Scientist: The site centres on the serine that carries the phosphopantetheine arm in acyl carrier proteins. Our target is MbtL, from Actinomycetes: MASSSSAVTSALQSILRDDLNVDMTRVTPEARLIDDVGLDSVAFAVGMVAIEERLGVALSEEELLTCDTVGDVDAAIAAKTP

The starting design is an 86-residue minibinder: SLIEKFFKYVRKKMKKIKASKEEEEIFEEAKKIAEEEFKKHGSLMKAIVILLVKSENFLKLYSRLRPYGQFSITKEEAEELLKKLQ

Predicted complex (target, then binder):
């Protein structure tokens, strides 16, 4: 039960670390994608492609761009996963 | 609008580096290209990636604006990304 609900999934961590070269010390579920992590539109495009290729989840641009925090992205992925 | 936010971000970075008149002209041309591509495709992400592919001058400017950023992209990488966005 412990803090798993407050942790970023290992899948999303891998994408942020490996595809986007994000400073992982900035990554928590509450971290804001733009203001805290520092992603821009190009980074969002890379992330969208990586999520589809690595996880088989096709998030639309609208779905991804309405996410504010890292946790929002995990939730959007979960919503698309059976 | 998201395209306005992107170019506002780029302009802020250009001011930090005291961009030249040539770089200001590159910015204005890039903005026109991106706006046309956004109108055509309805996608900010696709429009910006197409811009990076179409304008080597803007790609170089963009790379200068992010010299210590955690993320950067080459023309070849932008071309590959565009294929994946299709």
């Amino acid at each position: 039960m412990a803090s798993s609900s407050s942790a970023v999934t290992s899948a999303l961590q891998s994408i942020l670390r490996d595809d986007l070269n994000v400073d992982m010390t900035r990554v928590t579920p509450e971290a804001r994608l733009i203001d805290d992590v520092g992603l821009d539109s190009v980074a969002f495009a890379v992330g969208m492609v990586a999520i589809e290729e690595r996880l088989g989840v096709a998030l639309s641009e609208e779905e991804l761009l309405t996410c504010d925090t890292v946790g929002d992205v995990d939730a959007a992925i979960a919503a698309k996963t059976p | 609008s998201l395209i306005e936010k992107f170019f506002k971000y780029v302009r802020k970075k250009m001011k930090k580096i005291k961009a030249s008149k040539e770089e200001e002209e590159i910015f204005e041309e890039a903005k026109k290209i991106a706006e046309e591509e956004f109108k055509k495709h309805g996608s900010l992400m696709k429009a910006i990636v197409i811009l990076l592919v179409k304008s080597e001058n803007f790609l170089k400017l963009y790379s200068r604006l992010r010299p210590y950023g955690q993320f950067s992209i080459t023309k070849e990488e932008a071309e590959e990304l565009l294929k994946k966005l299709q």

How do they meet?

Colleague: Every structure and binding effect here is inferred by computation, not observed. Binder M45 lies against target F44, A45, M48, E61 and L65, while binder F71 covers target L20, V42 and V46. Binder R66 and K84 form salt bridges with target D40 and E53, respectively.

Scientist: I'm thinking about L to F at position 81 and L to W at position 85 for the binder. Worth it?

Colleague: Probably not; binding is predicted to fall. Both leucines touch target V49, and the variant has no reliable placement. The aromatic rings may be too bulky.

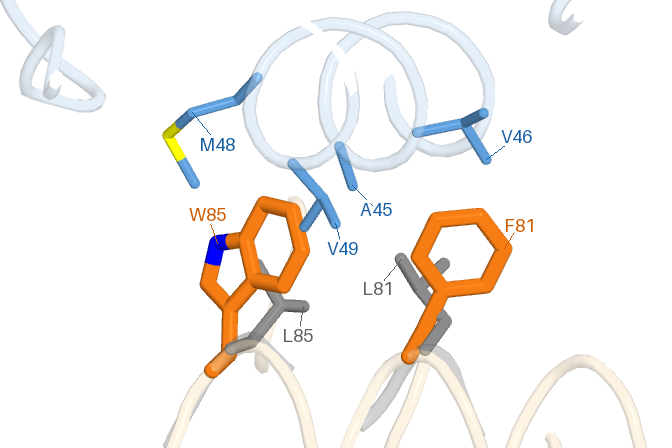
L to F at position 81 and L to W at position 85, overlaid on the earlier pose, with old side chains gray, new ones orange and target A45, V46, M48 and V49 blue. Throughout, dashed lines are the polar contacts of just the one model drawn; only those that persist from model to model count as bonds in the text.

Scientist: True or false: Y to R at position 9 with R to S at position 66 would favor binding.

Colleague: True, as modelled, and both carry forward. The bridge to target D40 goes, the binder shifts, and its I48 meets target V42. Neither new residue makes a lasting contact, so the cause is unclear.

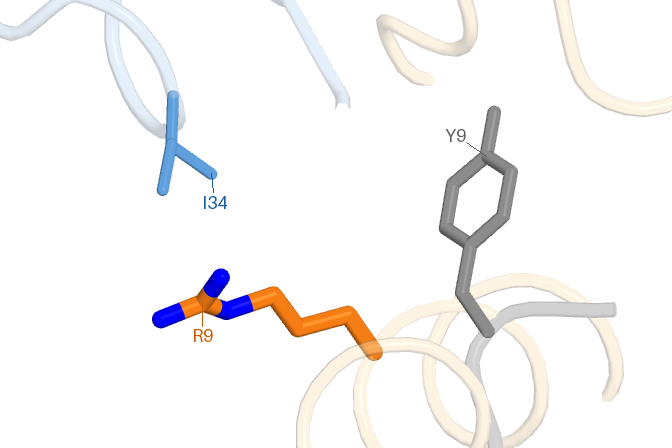
Y to R at position 9, with target I34.

Scientist: With K to V at position 84 and L to M at position 85, would the complex be more or less stable?

Colleague: About equally stable, by prediction, so neither stays. In this pose neither old residue holds the target, and the methionine only grazes target N21.

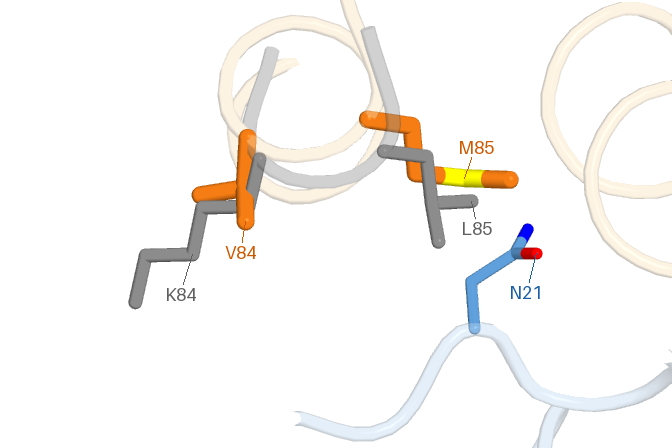
K to V at position 84 and L to M at position 85, overlaid on the new pose, with target N21.

Scientist: Is L to I at position 44 with I to G at position 73 worthwhile?

Colleague: Not for binding; no change is expected, and neither is kept. The binder shifts, gaining a hydrogen bond from its I44 backbone to target E61 but losing contacts with target V42. These may cancel.

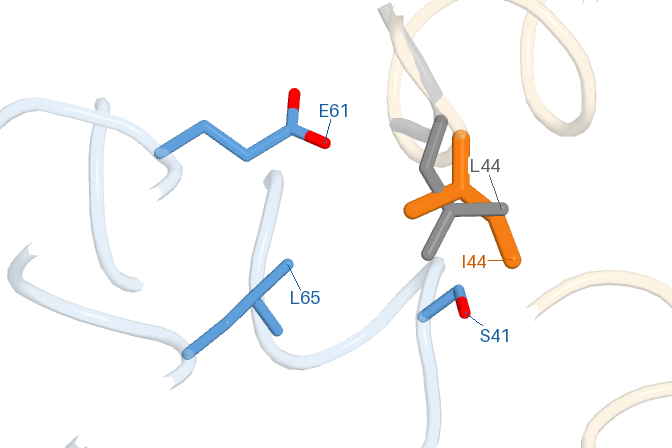
L to I at position 44, with target S41, E61 and L65.

Scientist: True or false: I to L at position 48 with F to I at position 71 would favor binding.

Colleague: False; predicted binding is about the same, so both are dropped. In a shifted pose, binder I71 reaches target A45, while position 48 loosens against target V42.

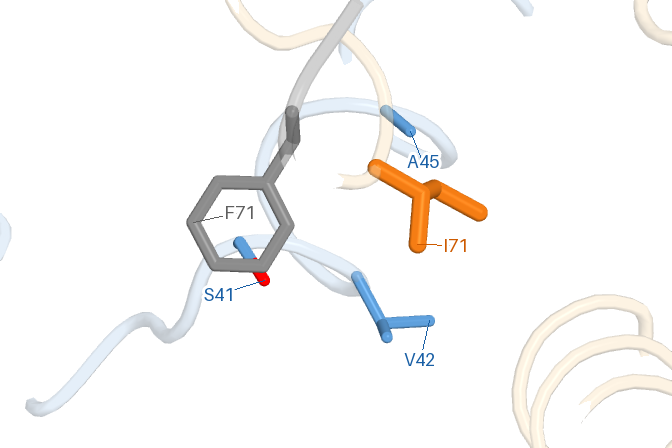
F to I at position 71, overlaid on the new pose, with target S41, V42 and A45.

Scientist: Would L to M at position 2, I to T at position 50 and Y to Q at position 62 make the complex more or less stable?

Colleague: About equally stable in the model, so none stays. Binder M2 gains target L65, but binder I48 leaves target V42. Positions 50 and 62 engage little or not at all, before or after.

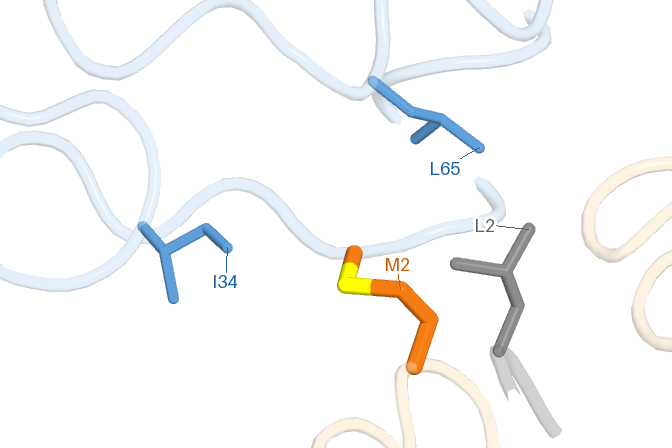
L to M at position 2, with target I34 and L65.

Scientist: Consider F to N at position 6, again with I to T at position 50 and Y to Q at position 62. Worth it?

Colleague: Probably, yes. A gain is predicted, making this the best design so far. The binder shifts, and its N6 hydrogen-bonds to target S41, where phenylalanine had no stable contact. The other substitutions brought no gain in the previous variant, which points to asparagine's amide suiting the serine.

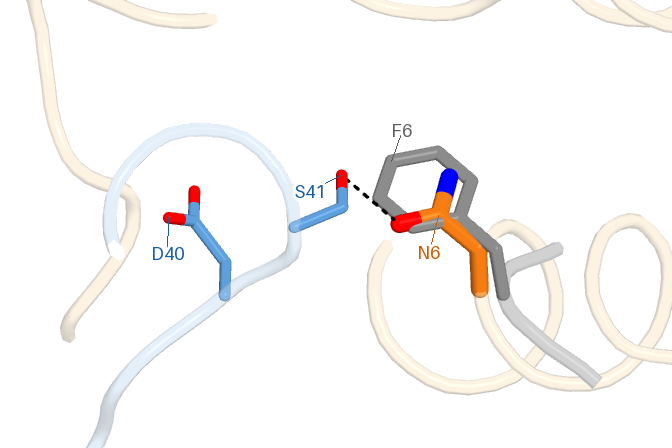
F to N at position 6, with target D40 and S41.

Scientist: True or false: K to I at position 5 with Q to A at position 70 would favor binding.

Colleague: True, by a large predicted margin, and both carry forward. Binder Q70's hydrogen bond to target D40 goes, and binder Q62 forms one instead. Alanine may make room, though position 5 could contribute despite staying off the target.

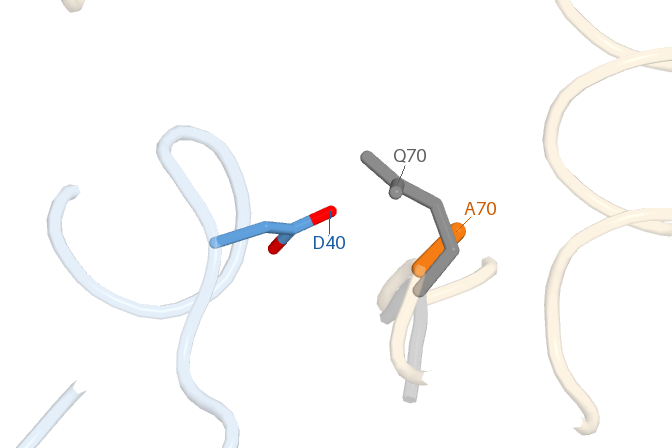
Q to A at position 70, with target D40.

Scientist: More or less stable with S to D at position 43, M to E at position 45 and K to E at position 54?

Colleague: Far less stable, by prediction, with no dependable pose. Binder S43 hydrogen-bonded to target E61 and binder M45 filled a largely hydrophobic patch, while position 54 made no lasting contact. Acids at 43 and 45 plausibly repel that glutamate and resist burial.

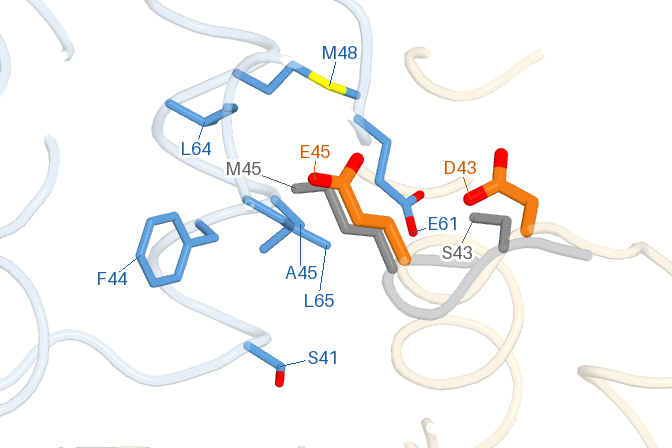
S to D at position 43 and M to E at position 45, overlaid on the earlier pose, with target F44, M48, E61 and L65.

Scientist: Is I to T at position 73 with K to L at position 84 worth making?

Colleague: Probably not; predicted binding falls sharply and the placement becomes uncertain. Binder I73 rested on target V42, and binder K84 paired with target E53. Threonine is less hydrophobic and leucine is uncharged, so either could be responsible.

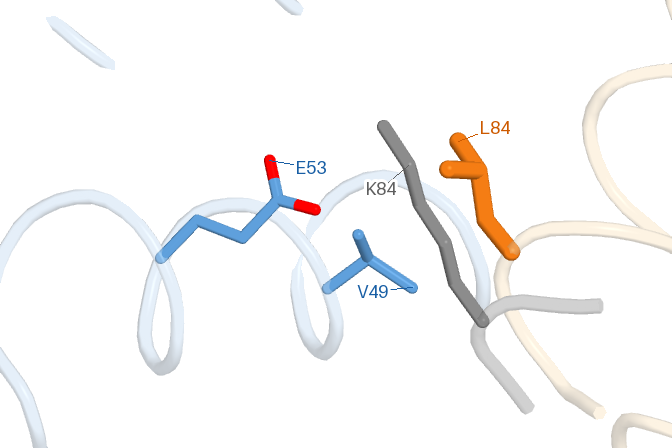
K to L at position 84, with target V49 and E53.

Scientist: True or false: R to V at position 9 with L to W at position 44 would favor binding.

Colleague: False; it is expected to disfavor binding strongly. Valine only brushes target I34, where arginine packed. Tryptophan keeps the backbone bond to target E61 and reaches target L65, but binder M45 loses that leucine, perhaps through crowding.

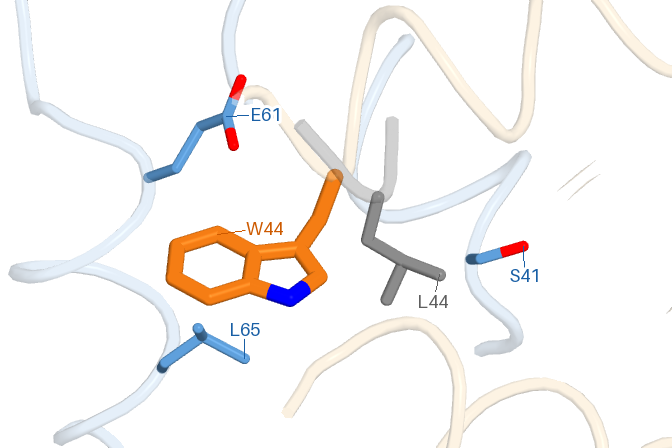
L to W at position 44, with target S41, E61 and L65.

Scientist: How does stability respond to V to I at position 49, F to V at position 71 and K to M at position 84?

Colleague: The modelled complex is much less stable. Binder I49 sits closer against target A45, but position 71 loses its backbone bond to target D40, and methionine cannot form the salt bridge to target E53. The bond to target S41 also goes, so polar losses may outweigh the new packing.

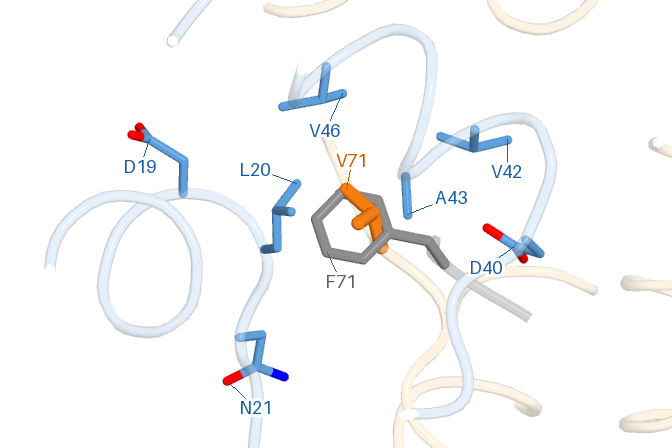
F to V at position 71, with target L20, D40, V42, A43 and V46.

Scientist: What about N to L at position 6 and A to M at position 70? Worth it?

Colleague: Probably not; a large loss is predicted. Leucine cannot keep asparagine's bond to target S41 and meets target V49 instead. The binder docks differently, with its M70 on the patch its M45 occupied, so these new contacts do not simply add to the old interface.

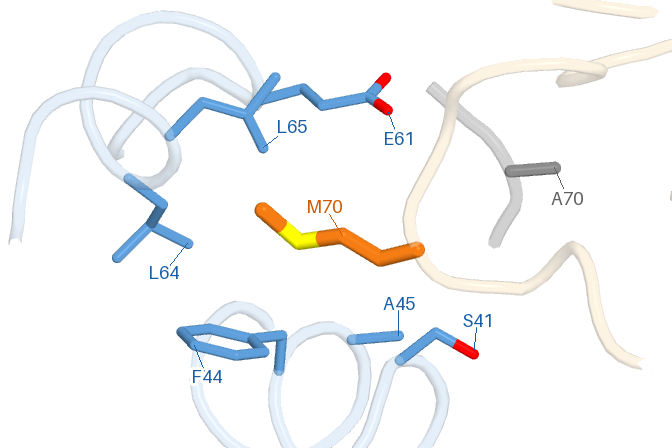
A to M at position 70, overlaid on the new pose, with target S41, F44, E61 and L65.

Scientist: True or false: M to L at position 14, V to P at position 49 and A to N at position 70 would favor binding.

Colleague: False; computed binding is far weaker. Position 14 stays off the target, binder N70 skims target N21, and binder F71 loses its backbone bond to target D40. Proline may also distort the binder's third helix.

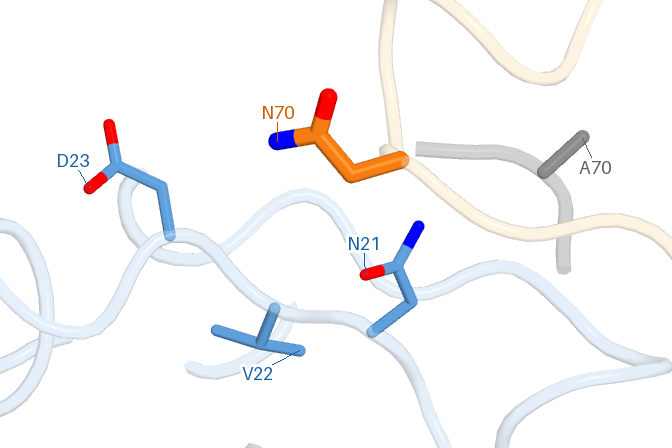
A to N at position 70, overlaid on the new pose, with target N21, V22 and D23.

Scientist: More or less stable with R to M at position 9, S to G at position 43 and L to G at position 81?

Colleague: Far less, by prediction, and no convincing pose emerges. The old residues met target I34, E61 and the A45, V46 and V49 patch, respectively. Glycine removes side chains and may loosen the fifth helix, but no substitution is isolated.

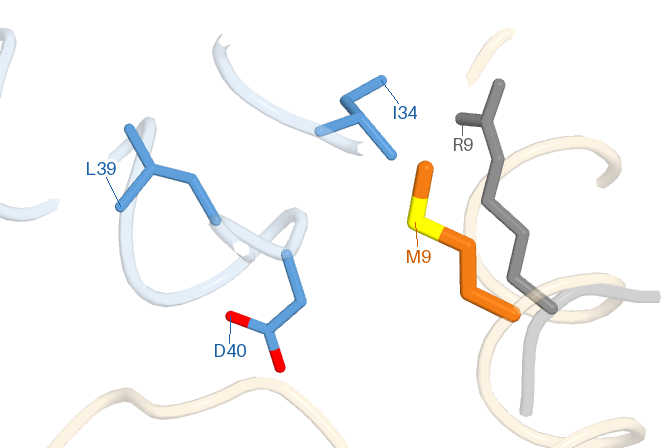
R to M at position 9, overlaid on the earlier pose, with target I34, L39 and D40.

Scientist: Is A to I at position 70 with E to K at position 80 worthwhile?

Colleague: Probably not; binding is predicted to drop steeply. Position 80 holds no contact either way. Isoleucine grazes the target around N21 and G38, and binder F71 again loses its bond to target D40, suggesting that bulk disturbs this binder loop.

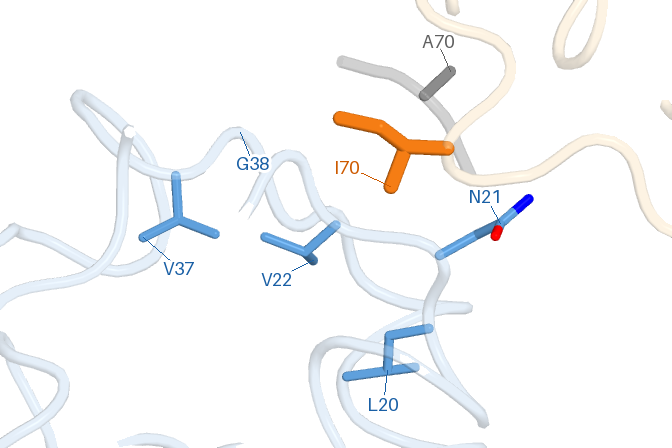
A to I at position 70, overlaid on the new pose, with target L20, N21, V22, V37 and G38.

Scientist: True or false: L to I at position 44 with K to R at position 84 would favor binding.

Colleague: False; predicted binding is much weaker. Both positions keep their contacts, though binder Q62 loses its bond to target D40. The contacts hardly explain so large a drop.

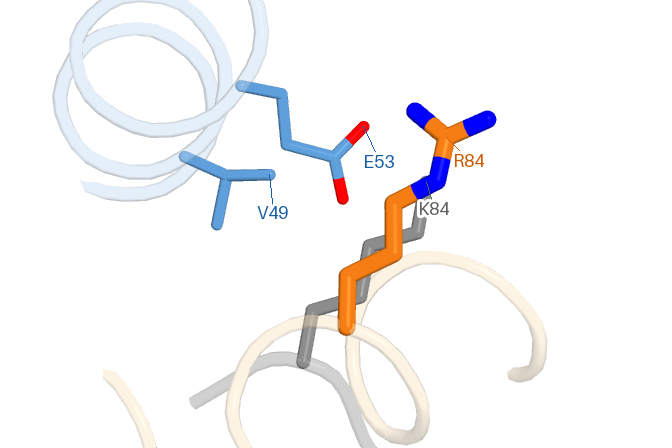
K to R at position 84, with target V49 and E53.

Scientist: Which design is best overall?

Colleague: The one carrying I5, N6, R9, T50, Q62, S66 and A70, predicted to bind far better than the start through a confidently modelled interface: SLIEINFKRVRKKMKKIKASKEEEEIFEEAKKIAEEEFKKHGSLMKAIVTLLVKSENFLKLQSRLSPYGAFSITKEEAEELLKKLQ

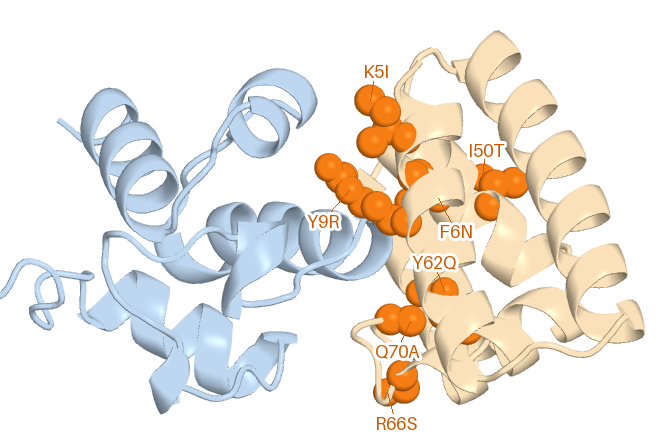
The final complex, with the target pale blue, the binder pale orange and substituted side chains as orange spheres.

Scientist: What does this target want from a binder?

Colleague: The predictions favor a hydrophobic centre: binder M45 on the target's F44 patch, binder L52, F71 and I73 around target V42, and binder L81 and L85 on target V49. Around it they favor polar partners: binder N6 for target S41, binder Q62 and the F71 backbone for target D40, binder S43 for target E61, and binder K84 for target E53. Binder R9 rests on target I34, and position 70 seems best kept small.

In the binder, they disfavor acids at 43 and 45, large aromatics at 44, 81 and 85, and proline or glycine within the contacting helices. Each of these lessons is an inference, because the substitutions come in groups.